The starting design was a 116-residue nanobody against TadZ/CpaE, a type II/IV secretion system ATPase from Actinomycetes associated with Flp pilus assembly. All structures and binding effects described here came from computational prediction, not laboratory measurement.

Target sequence: MAGSRGKRSGTVVTVFAAKGGCGKTTFATNLAIALHANGARRTCLVDLDLNFGDLAATLTLQPHRALADSLPLSQRAVWSHTSIATYRPGLDCVLAPVRPGAAERIPATQVRALLTLLPTLYEYVVIDTPAQLSTHVLAAFDYSHHHVLLTTPERPALKNLRNTLDMLDLLAFGQTSRSIVVNRANGHAGITAEDIDGVVRNPIAAYLPSTWELSASVNRGVPLAESAPGHPFSLAVRRFADTRIRGGEVVAVNQETGREPPPG

Starting design: EVQLVESGGGLVQAGGSLRLSCAASGSISNILLVGWYRQAPGKQRVVVASIDSDGDITYSNSVKGRFTISRDNAKNTVYLQMNSLKPEDTAVYYCWLLLQDPQLYWGQGTQVTVSS

The two are predicted to dock like this:
């Protein structure tokens, strides 16, 4: 018999970067791998770049079932061109529609409905967003427990992050945590920690190294967190997942008897 | 490059009404959200109303049922109809506009004072 405790709703994490090329999809993918914890936690990775998403190509996935088959009847027509694929047992990916123009038929209210449903099916839902804002991306921000904002140590990227922070501060997304992640933190001459702090003015939750192995992992379709869990990038992503998303909860088995997670 | 000009503020007795207007000009494309926020002296900014690009409207709980946001896309103008005004509504009201490439703009504000 499964444990005697009631079912908990899953945790929704939105990964955003206002500038393309910041490594957002790679980070979101590796974060999902870290949260999945080799099958210990059911995890869904959502490609919300519904027009130009490349998650299927990034993970070398073949779509093998329609997302609509898992939805209430009222939602099935809207999502009829959307696929869900299993990457590993307990790690599923919602993929961008393969048919041109299908994404424009999905109203933001249907994105909200999906994001209400997915946490009832998965312990973690990781949303990879396009760089351009949309009502779909705003829905993701509104329904997330965590906003993960990715940047690089370059002045244009930091300015775009500042604009994003100003927008999020104005819109006041209530019970949502915010984590800033600086990708490619090594080797940028002329940009100091003080420069980053002066623009961002928010704590940095993680610094991720730049490494050629990330490019190789993308080309092979096997995320670095999976293929090289001891790599400094993989360790940094796992540490971020453990401290910022799980809040220090122990993830050793599929069930946890007699232990409450630490407070936030 | 985008300029927002608010008008319509002033002094009004409690229970009264005001209509704020916000005219937008400049290089305006790919608007995602437009709205109003207010800031009373010594207080934090509070968003009171917004309209997204799909036409969906959100109000803060403190103004819901009393304020109505609307827009005229032909005139690039956003309105805030404020009814049943209370002294607590006294603030500088700013319109704001968010573009999809997350550029955020706001105007210089218009004072609303509600006397008891």
């Amino acid at each position: 018999m499964a444990g005697s405790r009631g079912k908990r709703s899953g945790t929704v994490v939105t990964v955003f970067a206002a500038k393309g090329g910041c490594g957002k999809t790679t980070f979101a993918t590796n974060l999902a791998i870290a949260l999945h914890a080799n099958g210990a936690r059911r995890t869904c990775l959502v490609d919300l770049d519904l027009n130009f998403g490349d998650l299927a190509a990034t993970l070398t996935l073949q779509p093998h079932r329609a997302l609509a088959d898992s939805l209430p009847l009222s939602q099935r027509a809207v999502w009829s061109h959307t696929s869900i694929a299993t990457y590993r047992p307990g790690l599923d990916c919602v993929l961008a529609p393969v048919r041109p123009g299908a994404a424009e038929r999905i109203p933001a209210t249907q994105v909200r409905a999906l994001l209400t449903l997915l946490p009832t099916l998965y312990e973690y839902v990781v949303i990879d967003t396009p760089a351009q804002l949309s009502t779909h991306v705003l829905a993701a921000f509104d329904y997330s427990h965590h906003h993960v904002l990715l940047t690089t140590p370059e002045r244009p990227a930091l300015k775009n992050l500042r604009n994003t922070l100003d927008m999020l501060d104005l819109l006041a997304f209530g019970q949502t945590s915010r984590s800033i992640v600086v990708n490619r933190a090594n080797g940028h001459a002329g940009i100091t920690a003080e420069d980053i702090d002066g623009v961002v003015r928010n704590p940095i939750a993680a610094y991720l190294p730049s490494t050629w192995e990330l490019s190789a992992s993308v080309n092979r379709g096997v995320p670095l967190a999976e293929s090289a869990p001891g790599h400094p990038f993989s360790l940094a992503v796992r540490r971020f997942a453990d401290t910022r998303i799980r809040g220090g909860e122990v993830v050793a088995v599929n069930q946890e008897t007699g232990r409450e997670p630490p407070p936030g | 490059e985008v300029q927002l000009v608010e008008s319509g503020g002033g002094l009004v007795q409690a229970g009264g009404s005001l209509r704020l207007s916000c005219a937008a000009s400049g290089s305006i494309s790919n608007i995602l959200l437009v709205g109003w926020y207010r800031q009373a002296p010594g207080k934090q900014r509070v968003v009171v109303a917004s309209i997204d690009s799909d036409g969906d409207i959100t109000y803060s709980n403190s103004v819901k049922g009393r304020f109505t946001i609307s827009r005229d896309n032909a005139k690039n103008t956003v309105y805030l109809q404020m009814n049943s005004l209370k002294p607590e509504d006294t603030a500088v009201y700013y319109c704001w506009l968010l573009l999809q490439d997350p550029q955020l703009y706001w105007g210089q504000g218009t004072q609303v004072t509600v006397s008891s």

With each chain numbered sequentially, the binder sat mainly across two target patches. At the first, spanning Leu133 to Leu138, it placed Leu32 from CDR1, Asp52 and Asp54 from CDR2, and Gln100 and Pro102 from CDR3. At the second, a helix carrying Asp166, Met167, Leu170 and Leu171, the binder contributed Leu33, Trp96, Leu104 and the framework residues Tyr37 and Val47. Binder Leu98 bridged the two. This design served as the first lead.

## Trial 1: Positions 33 and 53

Leu33→Thr + Ser53→Val replaced a leucine resting on target Leu171 and a serine grazing target Thr135. The pair made for a far worse predicted binder than the starting design. No reliable pose emerged, so contacts could not explain the decline.

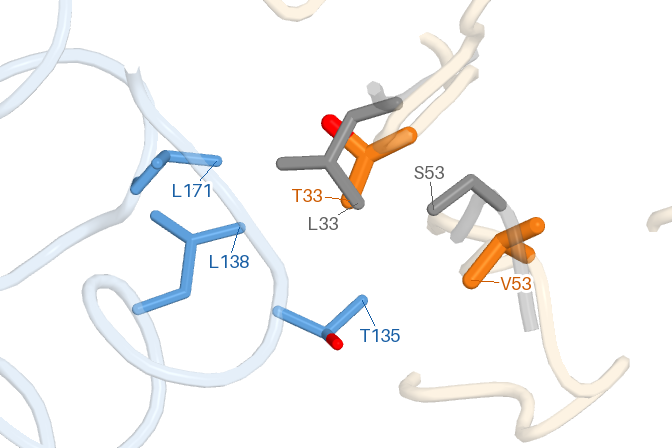
Leu33→Thr + Ser53→Val near target Thr135, Leu138 and Leu171, with old side chains gray, new ones orange and target residues blue. Throughout, dashed lines are the polar contacts of just the one model drawn; the description keeps to bonds found in a majority of the models.

## Trial 2: Position 102

Pro102→Val altered a CDR3 residue lying against target Ala18 and Leu133. In the model, the variant seemed to bind far more strongly than the current lead, and it was carried forward. Valine kept both contacts and added target Phe16, Asn163, Thr164 and Met167. Its branched side chain, free of proline's ring, probably filled this partly hydrophobic recess better.

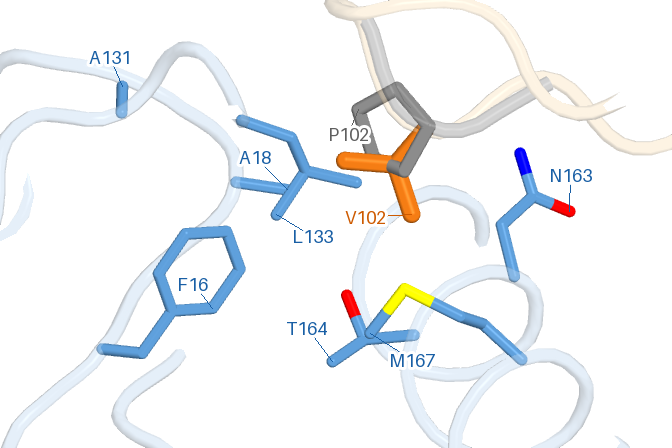
Pro102→Val among target Phe16, Ala18, Leu133, Asn163, Thr164 and Met167.

## Trial 3: Positions 32 and 33

Leu32→Tyr + Leu33→His changed two CDR1 leucines, the first touching target Leu133, Ser134, Thr135 and Leu138, the second now touching target Leu138 and Leu171. The variant was expected to bind far less strongly and was dropped. It could not be placed with confidence, leaving crowding by the two rings only a conjecture.

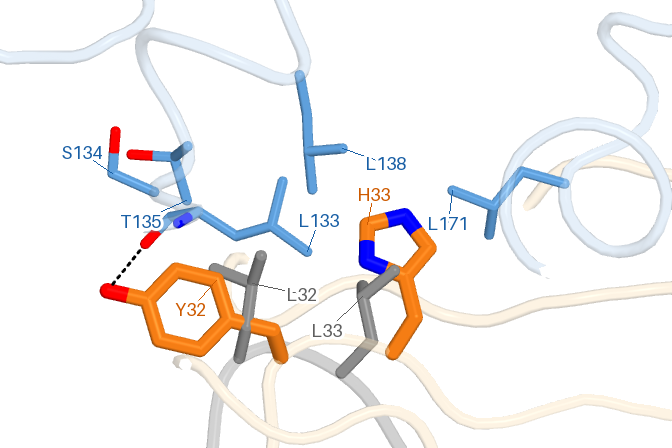
Leu32→Tyr + Leu33→His beside target Leu133, Thr135, Leu138 and Leu171.

## Trial 4: Positions 32 and 104

Leu32→Arg + Leu104→Tyr replaced one leucine on the target's Leu133 patch and another against target Asp166 and Leu170. Compared with the current lead, the pair was predicted to reduce affinity greatly. Again there was no dependable pose. Burying a charge among target leucines could be costly, but neither swap was isolated.

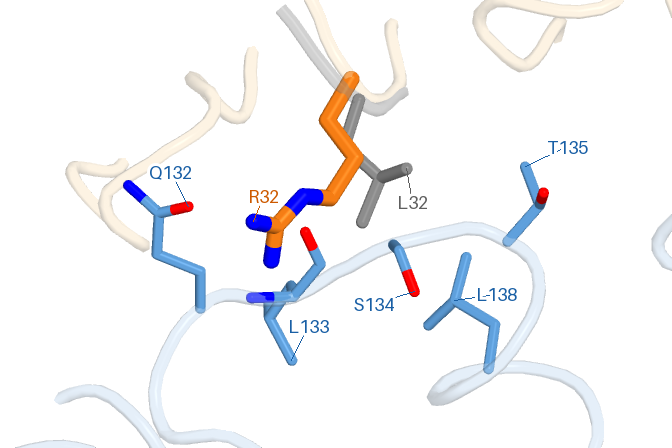
Leu32→Arg, laid onto the earlier design's pose, near target Gln132, Leu133, Thr135 and Leu138.

## Trial 5: Position 32

Leu32→Gly removed the side chain that covered target Leu133, Ser134, Thr135 and Leu138. The modelled interaction was greatly weakened, and the lead stood. Glycine made no lasting contact, the binder shifted, and its Val102 lost target Leu133. This single swap suggested that nonpolar bulk at position 32 helped seat the wider interface.

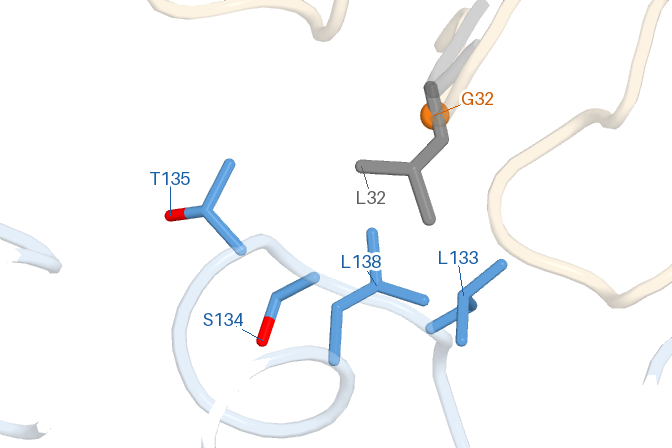
Leu32→Gly opposite target Leu133, Ser134, Thr135 and Leu138.

## Trial 6: Positions 32 and 104

Leu32→Tyr + Leu104→Tyr put aromatic rings where leucines had met the target's Leu133 patch and its Asp166 and Leu170. Computed affinity showed a steep decline from the current lead. Binder Tyr32 kept the same partners, while Tyr104 left target Leu170, touched Asn163 and hydrogen-bonded to Asp166. The pose moved, and although binder Tyr37 gained a hydrogen bond, Leu33 lost both its target leucines. The new polar contacts apparently did not repay the lost packing.

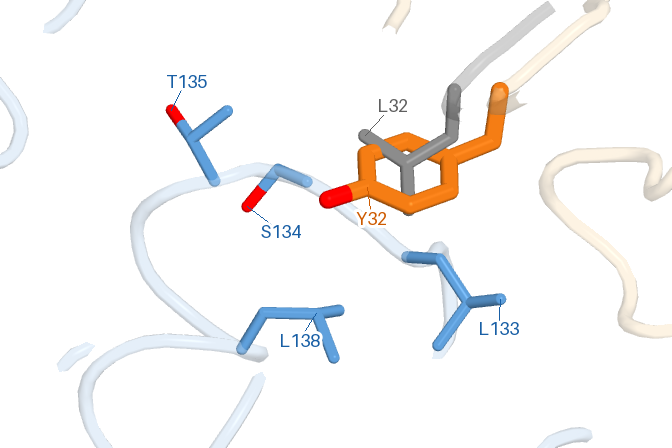
Leu32→Tyr beside target Leu133, Ser134, Thr135 and Leu138.

## Trial 7: Positions 33 and 53

Leu33→Ile + Ser53→Gly reshaped the residue against target Leu138 and Leu171 and trimmed the one skimming target Thr135. Together they made for a worse predicted binder and were not kept. Both new residues had the same partners as before, so the contacts offered no explanation.

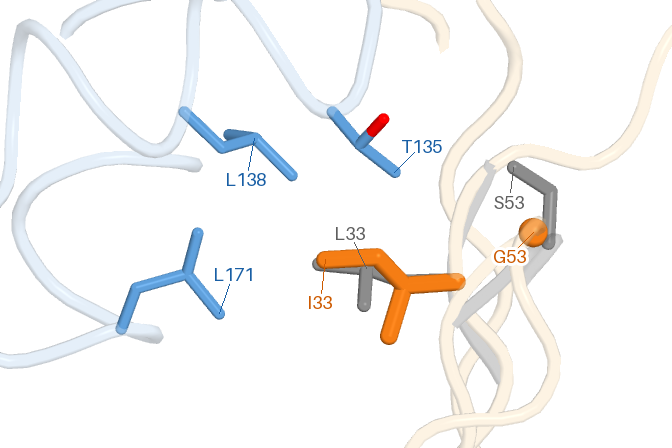
Leu33→Ile + Ser53→Gly near target Thr135, Leu138 and Leu171.

## Trial 8: Positions 96 and 104

Trp96→Met + Leu104→Tyr replaced a tryptophan on target Leu170 and Leu171 and a leucine on target Asp166 and Leu170. As modelled, the variant seemed to bind about as strongly as the current lead, which was retained. In a shifted pose, binder Met96 had no stable contact, but Tyr104 lay along target Asp166, Met167 and Leu170. Binder Leu98 reached target Leu171, and binder Tyr37 hydrogen-bonded to the target backbone. These gains may have offset packing lost at position 96 and elsewhere.

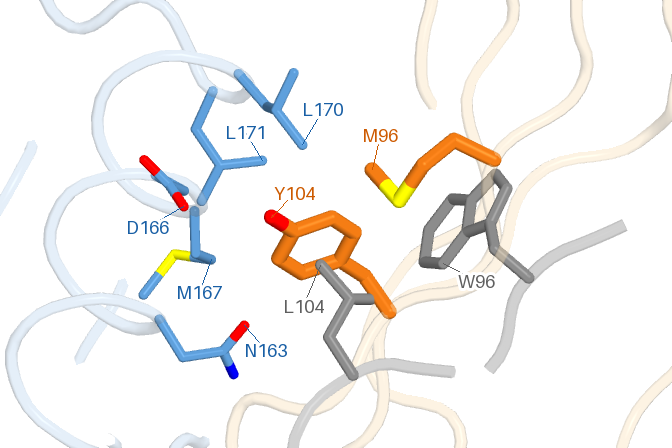
Trp96→Met + Leu104→Tyr along target Asn163, Asp166, Met167, Leu170 and Leu171.

## Trial 9: Positions 33 and 50

Leu33→Val + Ser50→Asn shortened the residue on target Leu138 and Leu171 and lengthened a CDR2 serine with no consistent target contact. The variant was expected to bind more strongly and became the current lead. Valine kept target Leu171, and asparagine brushed target Leu170 and Leu171. Elsewhere, binder Arg45 formed a salt bridge with target Asp169, and binder Gln100 met target Gln132. The pair may have let the surfaces settle closer, though neither swap could be credited alone.

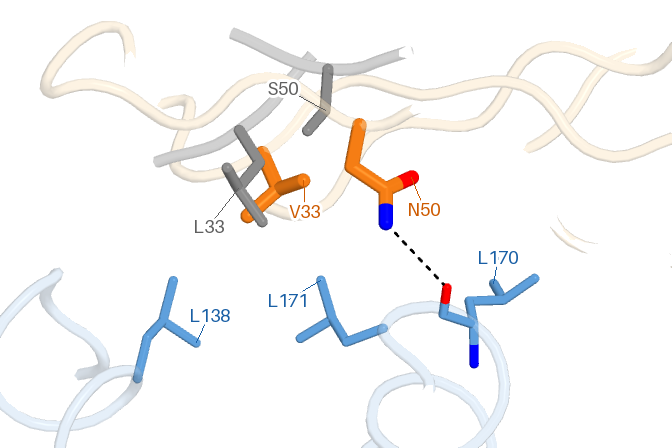
Leu33→Val + Ser50→Asn near target Leu138, Leu170 and Leu171.

## Trial 10: Positions 98 and 100

Leu98→Gly + Gln100→Arg changed a leucine between target Leu133 and Met167 and a glutamine that touched target Gln132 and Leu133, sharing a backbone hydrogen bond with the latter. Compared with the current lead, the pair was predicted to enhance affinity, and both swaps were adopted. Arginine preserved the backbone bond and the Leu133 packing. Glycine scarcely reached target Met167, but binder Trp96 now lay against it, and binder Val102 gained target Asn160. One possible reading was that CDR3 had repacked more snugly.

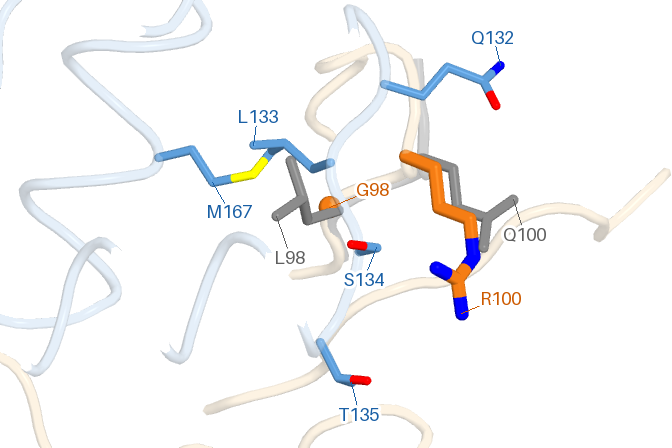
Leu98→Gly + Gln100→Arg beside target Gln132, Leu133 and Met167.

## Trial 11: Position 50

Asn50→Leu replaced an amide that, in the current lead, hydrogen-bonded to the backbone of target Leu170. The modelled interaction was weakened, and asparagine stayed. Leucine rested on target Leu171, while target Met167 lost binder Trp96 and met binder Leu104 instead. The hydrogen bond, which a leucine side chain cannot make, was probably worth more than the added nonpolar contact.

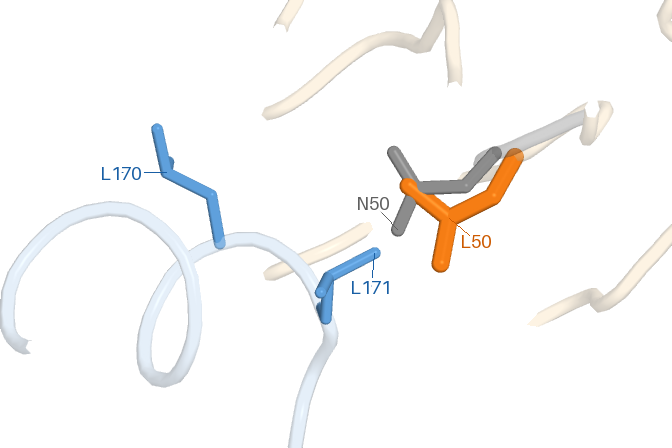
Asn50→Leu next to target Leu170 and Leu171.

## Trial 12: Position 32

Leu32→Val shortened a side chain now touching target Leu133, Ser134 and Leu138. Computed affinity showed no real departure from the current lead, which kept its leucine. Valine held target Leu133 and Ser134 but not Leu138, and binder Arg100 and Val102 shed some packing. Unlike glycine, a small branched residue apparently supplied enough bulk.

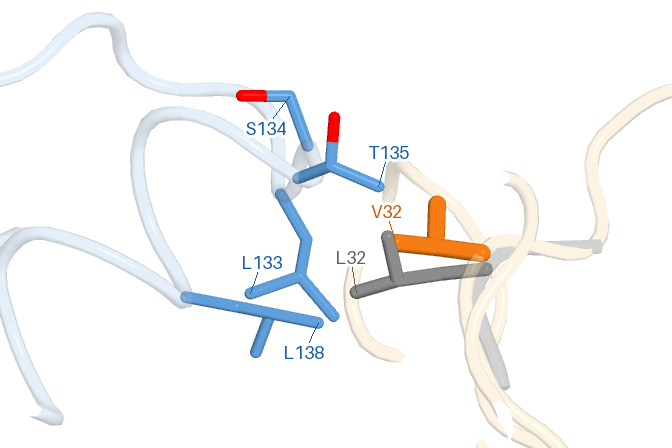
Leu32→Val opposite target Leu133, Ser134, Thr135 and Leu138.

## Trial 13: Positions 96 and 102

Trp96→Ser + Val102→Thr replaced the ring covering target Met167, Leu170 and Leu171 and the valine among target Phe16, Ala18, Leu133, Asn160 and Asn163. The pair made for a far worse predicted binder and was discarded. Serine only grazed target Leu170, threonine lost both asparagines, and the binder changed position. Losing the ring and putting a hydroxyl in the recess could each have contributed.

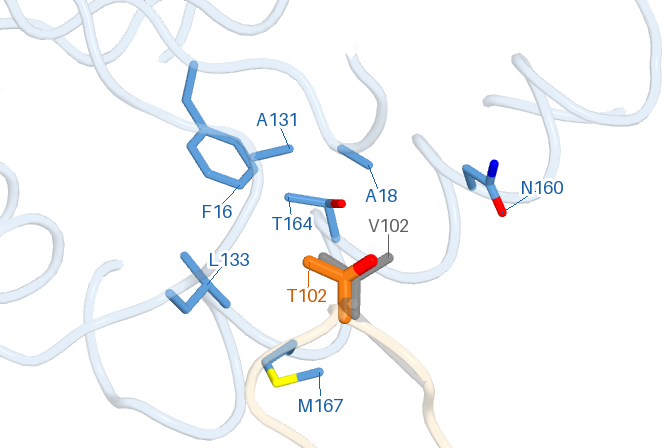
Val102→Thr among target Phe16, Ala18, Leu133, Asn160 and Met167.

## Trial 14: Position 96

Trp96→Ile changed only the residue spanning target Met167, Leu170 and Leu171. In the prediction, this variant seemed to bind far less strongly than the current lead. Isoleucine reached only target Leu170, the pose shifted, and binder Arg45 and Val47 lost contacts. Hydrophobicity alone thus appeared insufficient without the broad ring. Methionine had been tolerated here, but alongside Tyr104 and Leu98, which may have compensated.

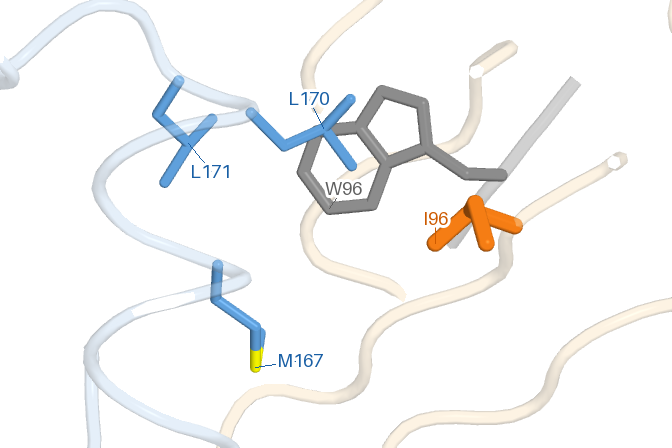
Trp96→Ile facing target Met167, Leu170 and Leu171.

## Trial 15: Positions 33 and 52

Val33→Tyr + Asp52→Glu enlarged residues touching target Leu171 and Thr135, respectively. The variant was expected to bind far less strongly and was set aside. Both contacts survived, and tyrosine added target Leu138. However, binder Asp54 lost its hydrogen bond to target Thr135, and binder Asp56 its salt bridge with target Arg112. The extra bulk may have displaced CDR2.

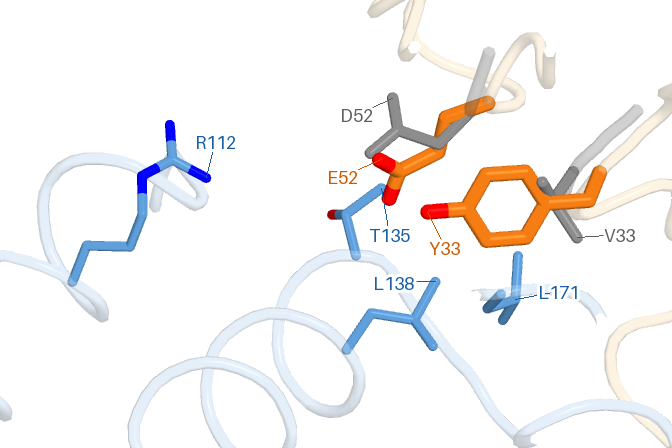
Val33→Tyr + Asp52→Glu near target Arg112, Thr135, Leu138 and Leu171.

## Trial 16: Positions 53 and 104

Ser53→Leu + Leu104→Arg changed the serine at the edge of target Thr135 and the leucine on target Asp166 and Leu170. Relative to the current lead, the pair was predicted to reduce affinity sharply. Binder Leu53 stayed peripheral, while arginine lay along the target helix, hydrogen-bonding to Asn163 and forming a salt bridge with Asp166. Yet binder Arg45, Val47 and Val102 lost target Leu170, Ala172 and Phe16, respectively, which perhaps outweighed those bonds.

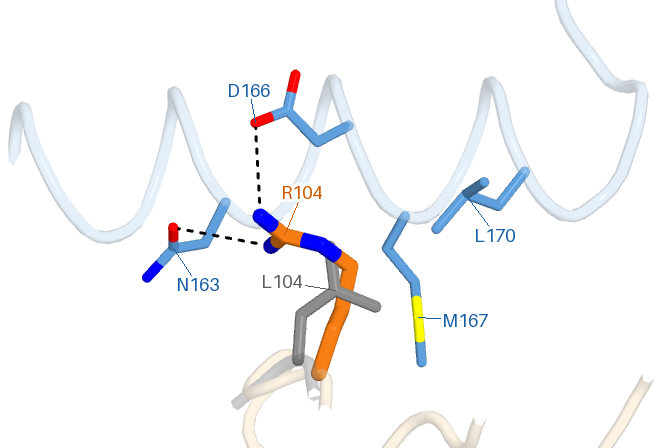
Leu104→Arg along target Asn163, Asp166, Met167 and Leu170.

## Trial 17: Positions 100 and 104

Arg100→Gln + Leu104→Gly restored glutamine beside target Leu133 and removed the side chain on target Asp166 and Leu170. Computed affinity declined from that of the current lead. Glutamine kept arginine's contacts, whereas glycine had no lasting partner, and binder Arg45 and Val47 lost packing. New contacts from binder Tyr37 and Trp106 to target Leu170 apparently fell short. The missing leucine was a plausible cause, though not an isolated one.

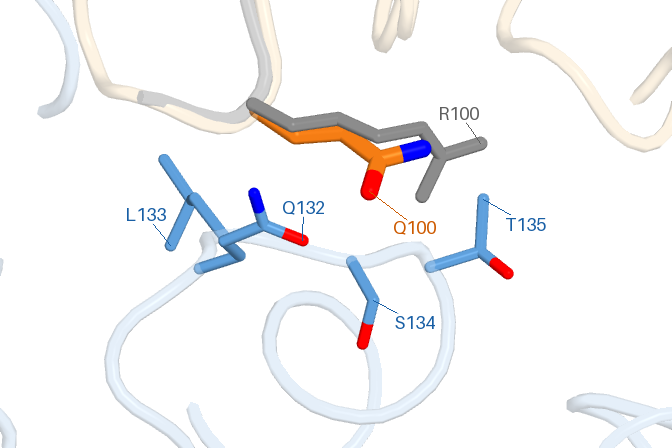
Arg100→Gln beside target Gln132, Leu133, Ser134 and Thr135.

## The final design and the target's preferences

The best design came from trial 10 and carried Leu33→Val + Ser50→Asn + Leu98→Gly + Gln100→Arg + Pro102→Val. It was predicted to bind far better than the start, with a confidently modelled interface.

Final sequence: EVQLVESGGGLVQAGGSLRLSCAASGSISNILVVGWYRQAPGKQRVVVANIDSDGDITYSNSVKGRFTISRDNAKNTVYLQMNSLKPEDTAVYYCWLGLRDVQLYWGQGTQVTVSS

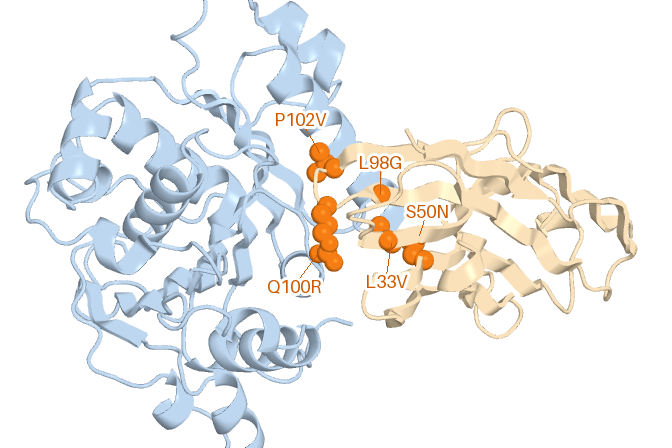
The whole final complex, with the target pale blue, the binder pale orange and side chains differing from the start as orange spheres.

The predictions favored well-fitted nonpolar side chains on the binder: valine at 102 in the recess by target Phe16, tryptophan at 96 over target Met167, Leu170 and Leu171, and leucine or valine at 32 against target Leu133. Binder Val33, Gly98, Arg100 and Leu104 also featured, although their support came only from paired swaps.

Around this core, the predictions favored binder Asn50 bonded to the target backbone, the backbone bond from position 100 to target Leu133, and binder Asp54 and Asp56 paired with target Thr135 and Arg112. Framework Tyr37, Arg45 and Val47 completed the packing around target Leu170. They disfavored glycine at 32, leucine at 50, isoleucine at 96, and every combination that put a bulky aromatic or polar residue at 32 or 33. New hydrogen bonds or salt bridges brought no predicted gain when established packing was lost along with them.